# Single replacements in a minibinder against CheD

The target was a probable CheD, a bacterial enzyme that deamidates glutamines on chemoreceptors. Its binding site consisted mostly of loops, with some strand and helix residues, and offered both hydrophobic side chains and exposed backbone.

Target sequence: MESKILRVGMADAKVTKSPGILTTIGLGSCVGIVLYDPIAKVAGLVHIMLPYSNKISDNSNKLKFADTGIEILIEEMLKEGANPKRLISKLAGGAQMFSSKINSDIMNIGERNVIATKEVLKKLGIPIVAEDTGGNYGRTIEFYSEDGRLLVKTIGHGVKYI

Starting minibinder, 63 residues: MSKWLEKFTKKEQKKVLKSHKKYKKAKKAKSIVAQAWALGKINQISNEAGVAPDKDYLEFLLQ

Backbone model:
Amino acid sequence: MESKILRVGMADAKVTKSPGILTTIGLGSCVGIVLYDPIAKVAGLVHIMLPYSNKISDNSNKLKFADTGIEILIEEMLKEGANPKRLISKLAGGAQMFSSKINSDIMNIGERNVIATKEVLKKLGIPIVAEDTGGNYGRTIEFYSEDGRLLVKTIGHGVKYI
Amino acid sequence: MSKWLEKFTKKEQKKVLKSHKKYKKAKKAKSIVAQAWALGKINQISNEAGVAPDKDYLEFLLQ
Repeated sequence: MESKILRVGMADAKVTKSPGILTTIGLGSCVGIVLYDPIAKVAGLVHIMLPYSNKISDNSNKLKFADTGIEILIEEMLKEGANPKRLISKLAGGAQMFSSKINSDIMNIGERNVIATKEVLKKLGIPIVAEDTGGNYGRTIEFYSEDGRLLVKTIGHGVKYI
Repeated sequence: MSKWLEKFTKKEQKKVLKSHKKYKKAKKAKSIVAQAWALGKINQISNEAGVAPDKDYLEFLLQ
């Protein structure tokens, strides 16, 4: 038996079953959103960049956005046997790299991405059971579908499981 | 050369500079999507290289 490692890029999503591993790198203001059915051992990861699709006229790739990205990820997980009533979430990313001196829509996008993600998940009734969001650090994550652990690697701040 | 760029290899510097040019173009065009994409690429290069986004990074981006 081999643990398959699936890399999720920016504006990308992947689904795996136990014992698959989902990873994504380069979470600055982007958010890595893990959804997991701990009974079926079906996991999904989407790497979103922007909060809401309906606020952007150029929204051709729906995986860029929290609202449509989560929706698509759930659909793919259901095809793999996940039960939407059992889904839990773990989040990482959403760094805010700039001080109040630099005010623009893009400079606050990390915070807006986290807020949007939480709003969408709350509306869907999906509990967020762990998060490592905010701050001013880059993050890389690995999610282990076998046991539901999320490894978070933060440049300059070490490694932890959540 | 920016102090932040000096922390990268020459190959990495080329990638960062390419994405920074796209960021500045996107900023001038007021395209939030293109800005987010360019910043995401820079963050990816930074993470892969193990180079922290410190105050030198902020100075680099604001140029």

All structures and outcomes described here were predicted by computation, and none was checked by experiment.

At the start, the binder's second helix supplied most of the interface, including V33 and A36 against target L50, and W37 against target M10 and M49. Its third helix lay against target F98 and I102. Each trial made one replacement in the running best, initially the starting design.

## Trial 1: G40W

Binder G40, in the second helix, only brushed target M10 and G26. With tryptophan there, the design was predicted to bind more weakly and was dropped. No reliable bound arrangement emerged. Glycine lets a helix approach a surface closely, so there was probably no room for a large ring.

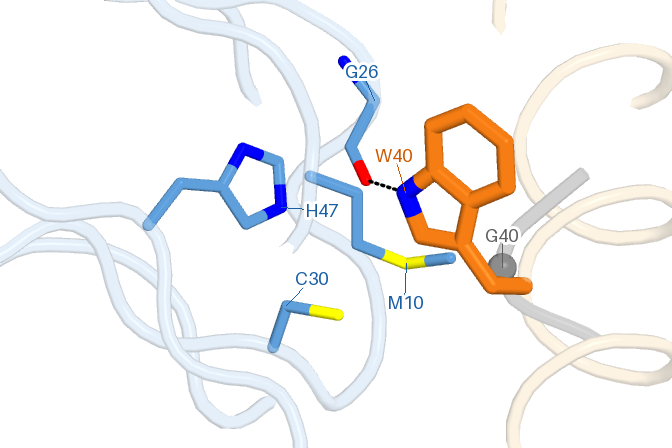
G40W near target M10, G26, C30 and H47, with the old residue in gray, the new side chain in orange and target residues in blue. Only one of the repeated predictions is pictured each time, with dashes for its possible hydrogen bonds; the description keeps to bonds found in a majority of the models.

## Trial 2: G40Y

Tyrosine replaced the same glycine beside target M10 and G26. Predicted affinity was lower, and G40 stayed. Again the binder could not be placed with confidence, suggesting that bulk was the problem with both aromatics.

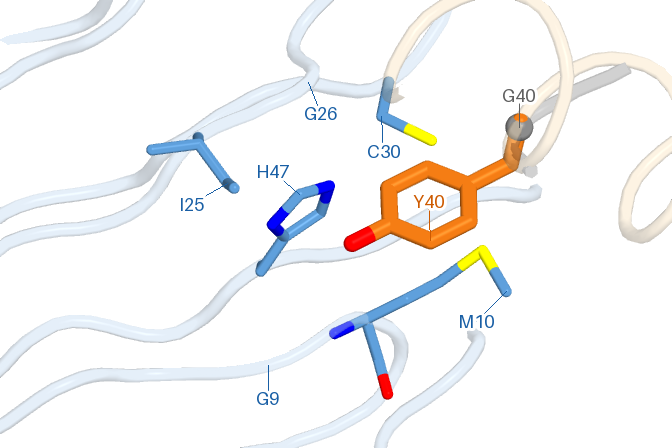
G40Y with target M10, I25, G26 and H47.

## Trial 3: K41L

Binder K41, which rested on target M10 from the second helix, became leucine. Predicted affinity hardly moved, so lysine remained. Leucine made the same contact, apparently substituting for the hydrocarbon stem of lysine.

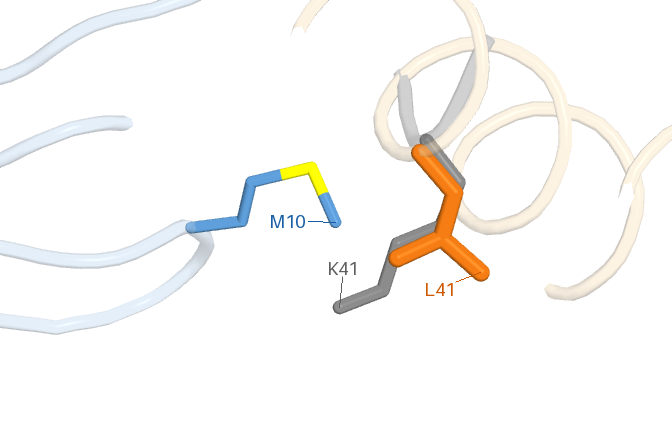
K41L beside target M10.

## Trial 4: A52L

In the loop after the second helix, binder A52 grazed target I155. Leucine left the predicted stability of the complex about the same and was not kept. It did settle against I155, so a fuller hydrophobic contact did not guarantee a gain.

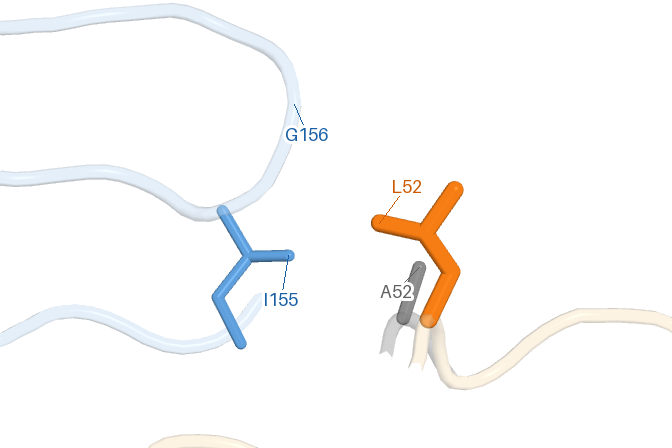
A52L with target I155 and G156.

## Trial 5: N47D

Binder N47, in the second helix, lay against target G26, G138 and I155 and hydrogen-bonded to the backbone of target R139. With aspartate, the design was predicted to bind about as tightly, and N47 stayed. Aspartate still touched I155 but bonded to target T140 and the G26 backbone, perhaps an even exchange of polar contacts.

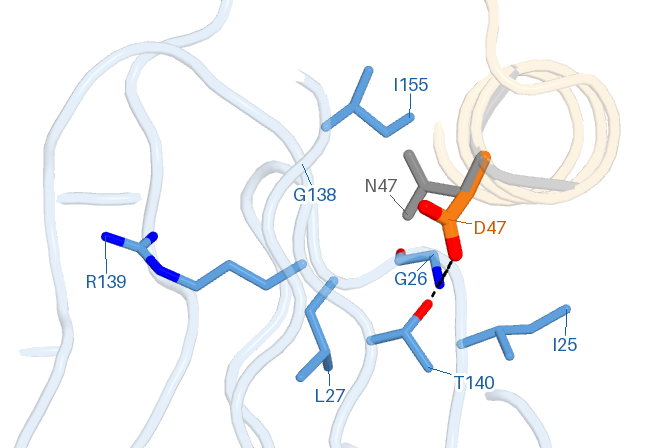
N47D among target G26, R139, T140 and I155.

## Trial 6: N47L

Leucine next replaced binder N47, whose amide had bonded to the target R139 backbone. Predicted affinity was essentially unchanged, as was the running best. Leucine nestled against target I25, G26, G138, R139 and I155, and this broader packing may have offset the missing hydrogen bond.

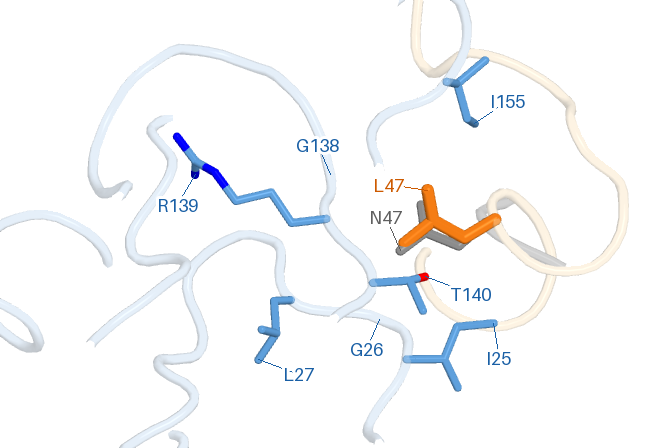
N47L among target I25, G26, G138, R139 and I155.

## Trial 7: N47Y

Tyrosine took the place of binder N47 beside target G26, G138, R139 and I155. It made little difference to predicted binding and was set aside. The ring contacted G138 and I155, while binder W37 gained contact with target K64. Position 47 seemed to accept quite varied chemistry.

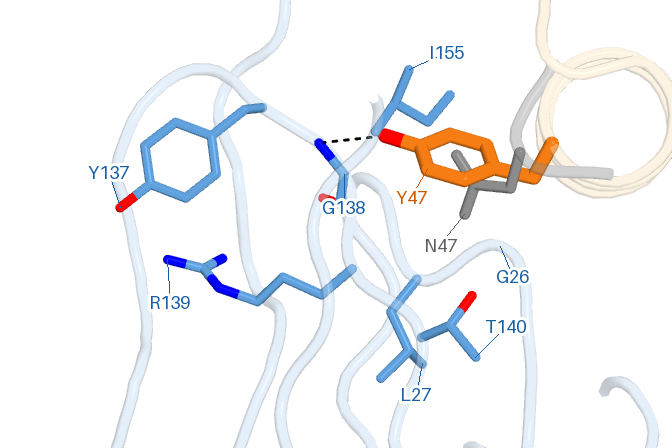
N47Y with target G26, G138, R139 and I155.

## Trial 8: L39F

Binder L39, in light contact with target I106 from the second helix, became phenylalanine. The replacement was predicted to destabilize the complex, so leucine stayed. There was no dependable bound structure to inspect, but the rigid ring may have fitted poorly where the smaller leucine could sit.

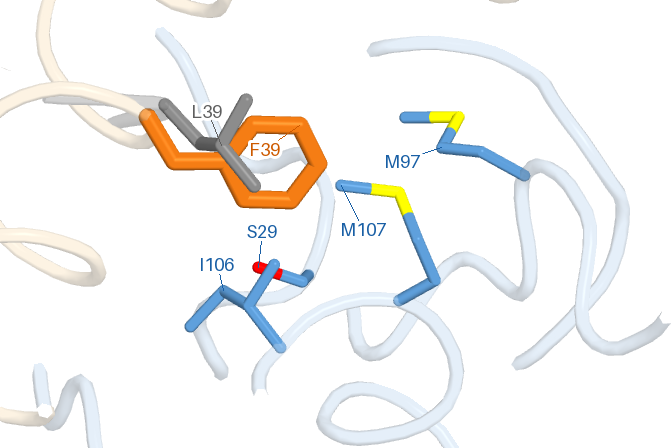
L39F near target S29, M97, I106 and M107.

## Trial 9: I32V

At the beginning of the second helix, binder I32 leaned on target D105 and I106. Shortening it to valine gave similar predicted affinity, and isoleucine was retained. Valine kept D105 and touched target I56 instead of I106, apparently a comparable arrangement.

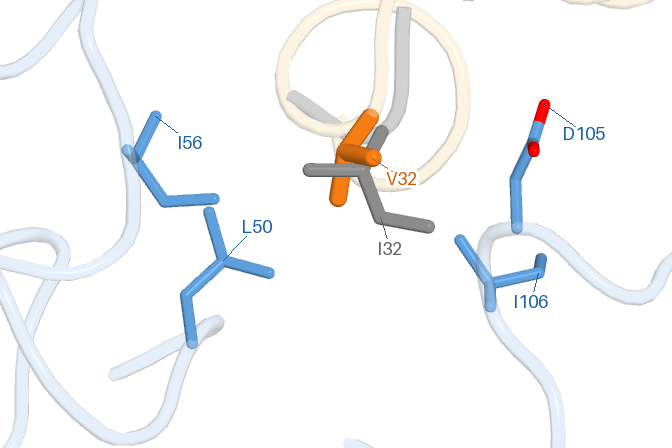
I32V with target L50, I56, D105 and I106.

## Trial 10: A52G

Glycine replaced binder A52, the loop residue at the edge of target I155. Predicted binding held steady, and alanine stayed. Glycine also skimmed I155. Together with the leucine result, this suggested that side-chain size mattered little here.

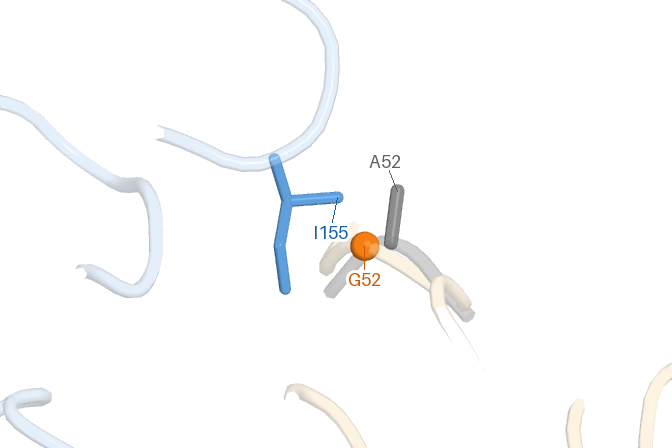
A52G beside target I155.

## Trial 11: N43D

Binder N43, in the second helix, made glancing contacts with target G26, G28 and S29. With aspartate in its place, the design was predicted to bind more tightly and became the running best. D43 sat more closely against G28. Because the two side chains are nearly the same size, the negative charge may have suited this loop and its backbone amides, although no new hydrogen bond appeared to support that explanation.

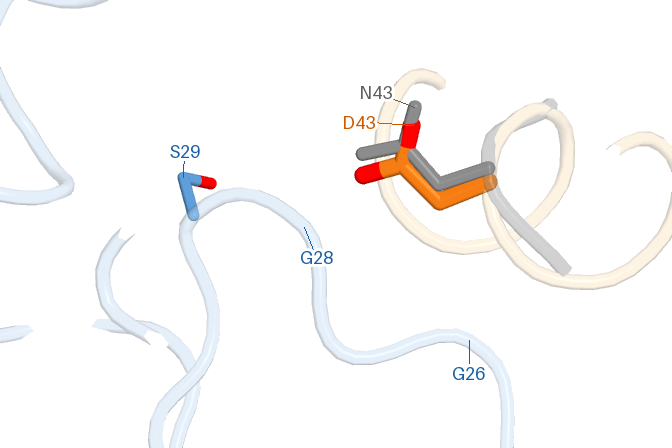
N43D with target G26, G28 and S29.

## Trial 12: P53N

In the running best, now carrying D43, binder loop residue P53 rested on target M97 and Y137. Asparagine neither raised nor lowered predicted affinity appreciably and was not adopted. It only grazed target M97 and N136, so the proline's packing seemed dispensable.

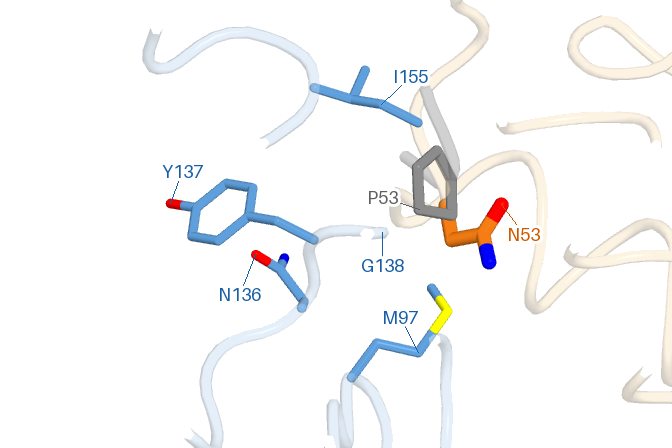
P53N near target M97, N136 and Y137.

## Trial 13: K41P

Proline replaced binder K41, which lay against target M10. Predicted affinity was far lower, and lysine stayed. The binder had no well-defined position on the target. Since leucine had been tolerated, the likely cause was backbone disruption: proline lacks the amide hydrogen that a helix needs and tends to kink it.

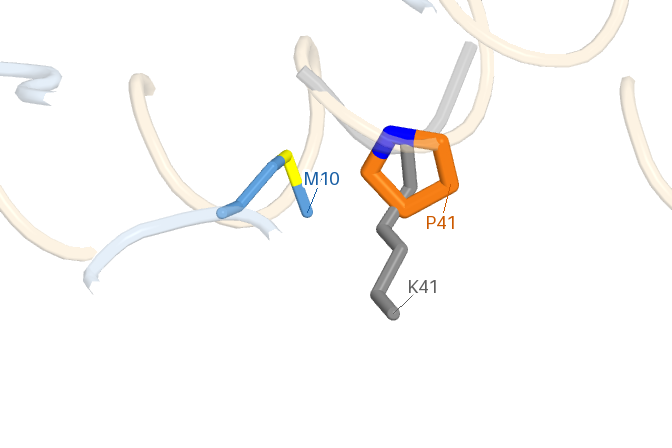
K41P beside target M10.

## Trial 14: Y23V

Binder Y23, in the first helix, just reached target I106 and M107. The valine version was predicted to bind more weakly and was discarded. Valine had no consistent target contact, although binder V33 picked up target I56. Tyrosine's reach, or its greater compatibility with a helix, may have mattered.

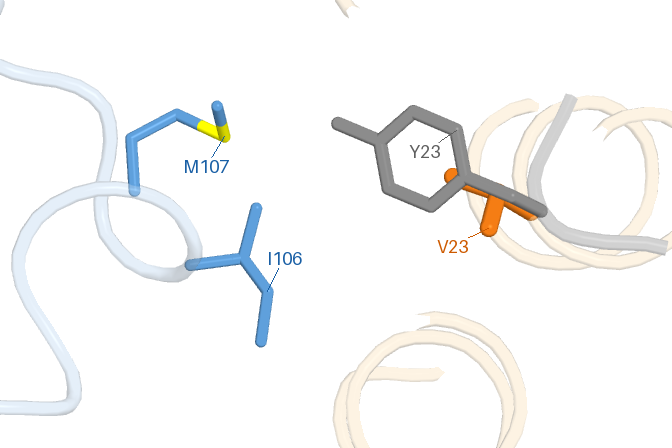
Y23V with target I106 and M107.

## Trial 15: L58E

Binder L58, in the third helix, sat against target F98 and I102 and was replaced by glutamate. This was predicted to stabilize the complex greatly, making N43D+L58E the running best.

Glutamate preserved both contacts and added a hydrogen bond to the backbone of target S99. Elsewhere, binder Y23 and Q35 gained hydrogen bonds to target N103, and binder K27 gained one to the I102 backbone. Binder Q35 lost contact with target I106, as did binder Q44 with target M10. Glutamate's stem probably served the hydrophobic neighbors while its charged tip helped hold this stretch of the target where other polar groups could reach it.

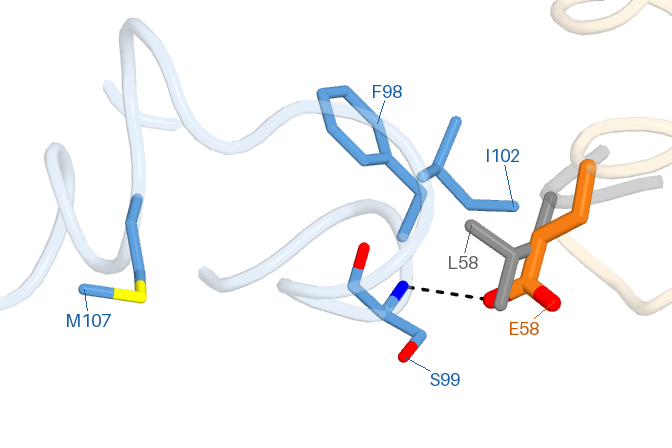
L58E with target F98, S99, I102 and M107.

## Trial 16: Y23F

Binder Y23, now hydrogen-bonded to target N103, became phenylalanine, which lacks only the hydroxyl. The design was predicted to bind far more weakly, so tyrosine stayed. The bond was gone, and the ring merely brushed target I106. Binder Q35 shifted its packing from target D105 to I106, binder Y57 lost target F98, and binder E58 gained a bond to target S99. The hydroxyl thus appeared to support the surrounding interface too.

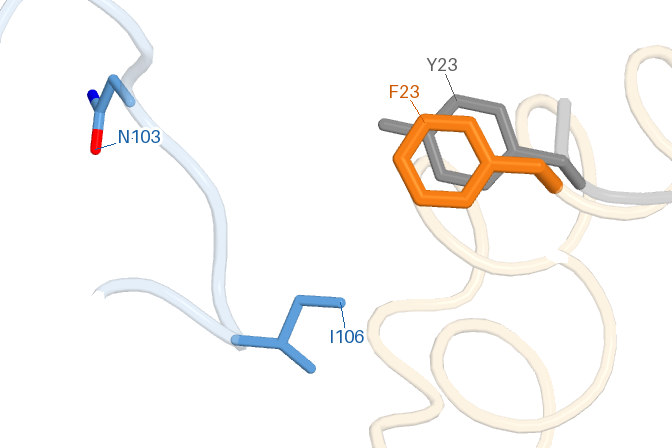
Y23F with target N103 and I106.

## Trial 17: K27L

From the first helix, binder K27 donated a hydrogen bond to the backbone of target I102. Leucine lowered predicted affinity sharply and was rejected. It made no lasting target contact. Binder Y23 also lost its bond to target N103 and binder Y57 lost target M97, although binder E58 engaged target S99 more closely. K27 and Y23 probably worked together to hold this segment.

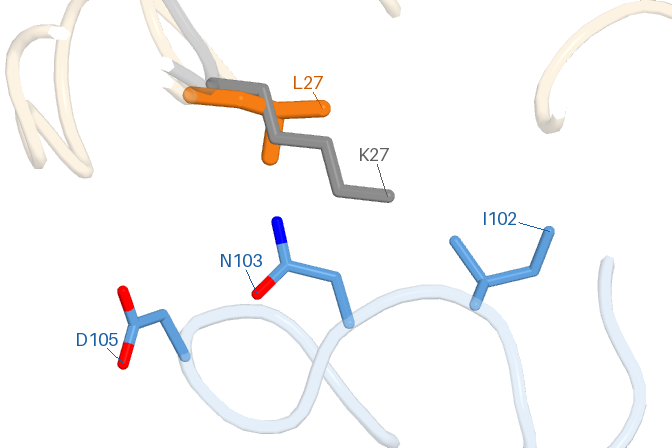
K27L near target I102, N103 and D105.

## Trial 18: N47A

By now, binder N47 touched target G26 and hydrogen-bonded to target T140. Alanine was predicted to destabilize the complex and was not carried forward. It made only faint contacts with target I25, G26, T140 and I155. Binder D43 lost target G28 and M97, and binder L39 lost target I106, while binder Q44 regained target M10. Alanine may have been too small to bond or pack as the other replacements had, though those were tested before N43D+L58E.

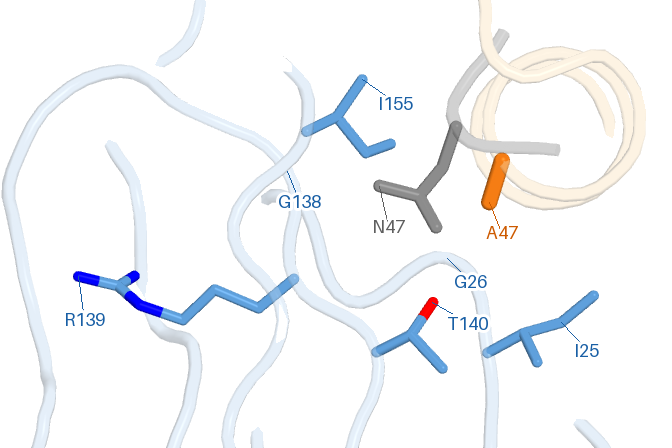
N47A among target I25, G26, T140 and I155.

## Trial 19: S31D

Binder S31, in the loop before the second helix, had no persistent target contact. With aspartate, predicted affinity was lower, and serine stayed. Aspartate did not engage the target either, so the contacts left this result unexplained.

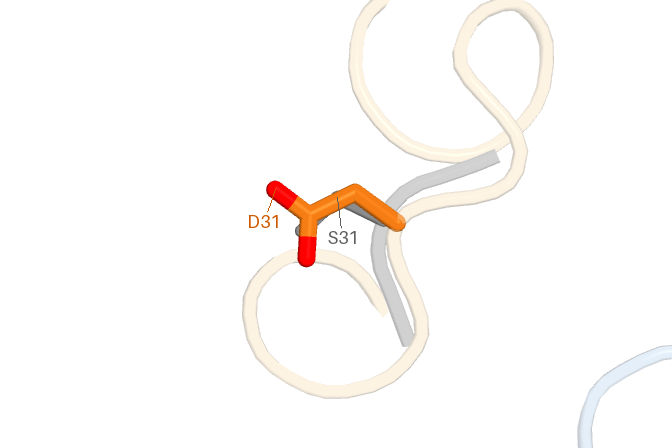
S31D, with no target residue close enough to draw.

## The final design and what the predictions favored

The overall best design was N43D+L58E, predicted to bind far more tightly than the start, with a confidently modelled interface.

Final sequence: MSKWLEKFTKKEQKKVLKSHKKYKKAKKAKSIVAQAWALGKIDQISNEAGVAPDKDYEEFLLQ

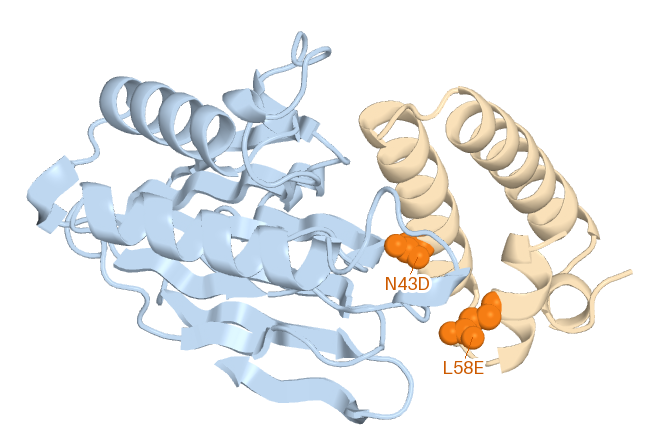
The final complex, with the target in pale blue, the binder in pale orange and the N43D+L58E side chains as orange spheres.

The predictions favored a hydrophobic base with well-placed polar groups. Binder V33, A36 and W37 covered target L50, M49 and M10, while binder Y57, L61 and L62 covered target M97, F98 and I102, though none of these positions was varied. The clearest preferences were for binder glutamate at 58, tyrosine at 23 and lysine at 27, bonding respectively to the target's S99 backbone, I102 backbone and N103. Aspartate was preferred to asparagine at binder 43, beside target G28, and binder 47 appeared to need more than a methyl group.

In the binder, the predictions argued against aromatics at G40, phenylalanine at L39, proline at K41, aspartate at S31, and removing the hydrogen-bonding groups of Y23 or K27. Added hydrophobicity at 41, 47 or 52 brought no predicted gain.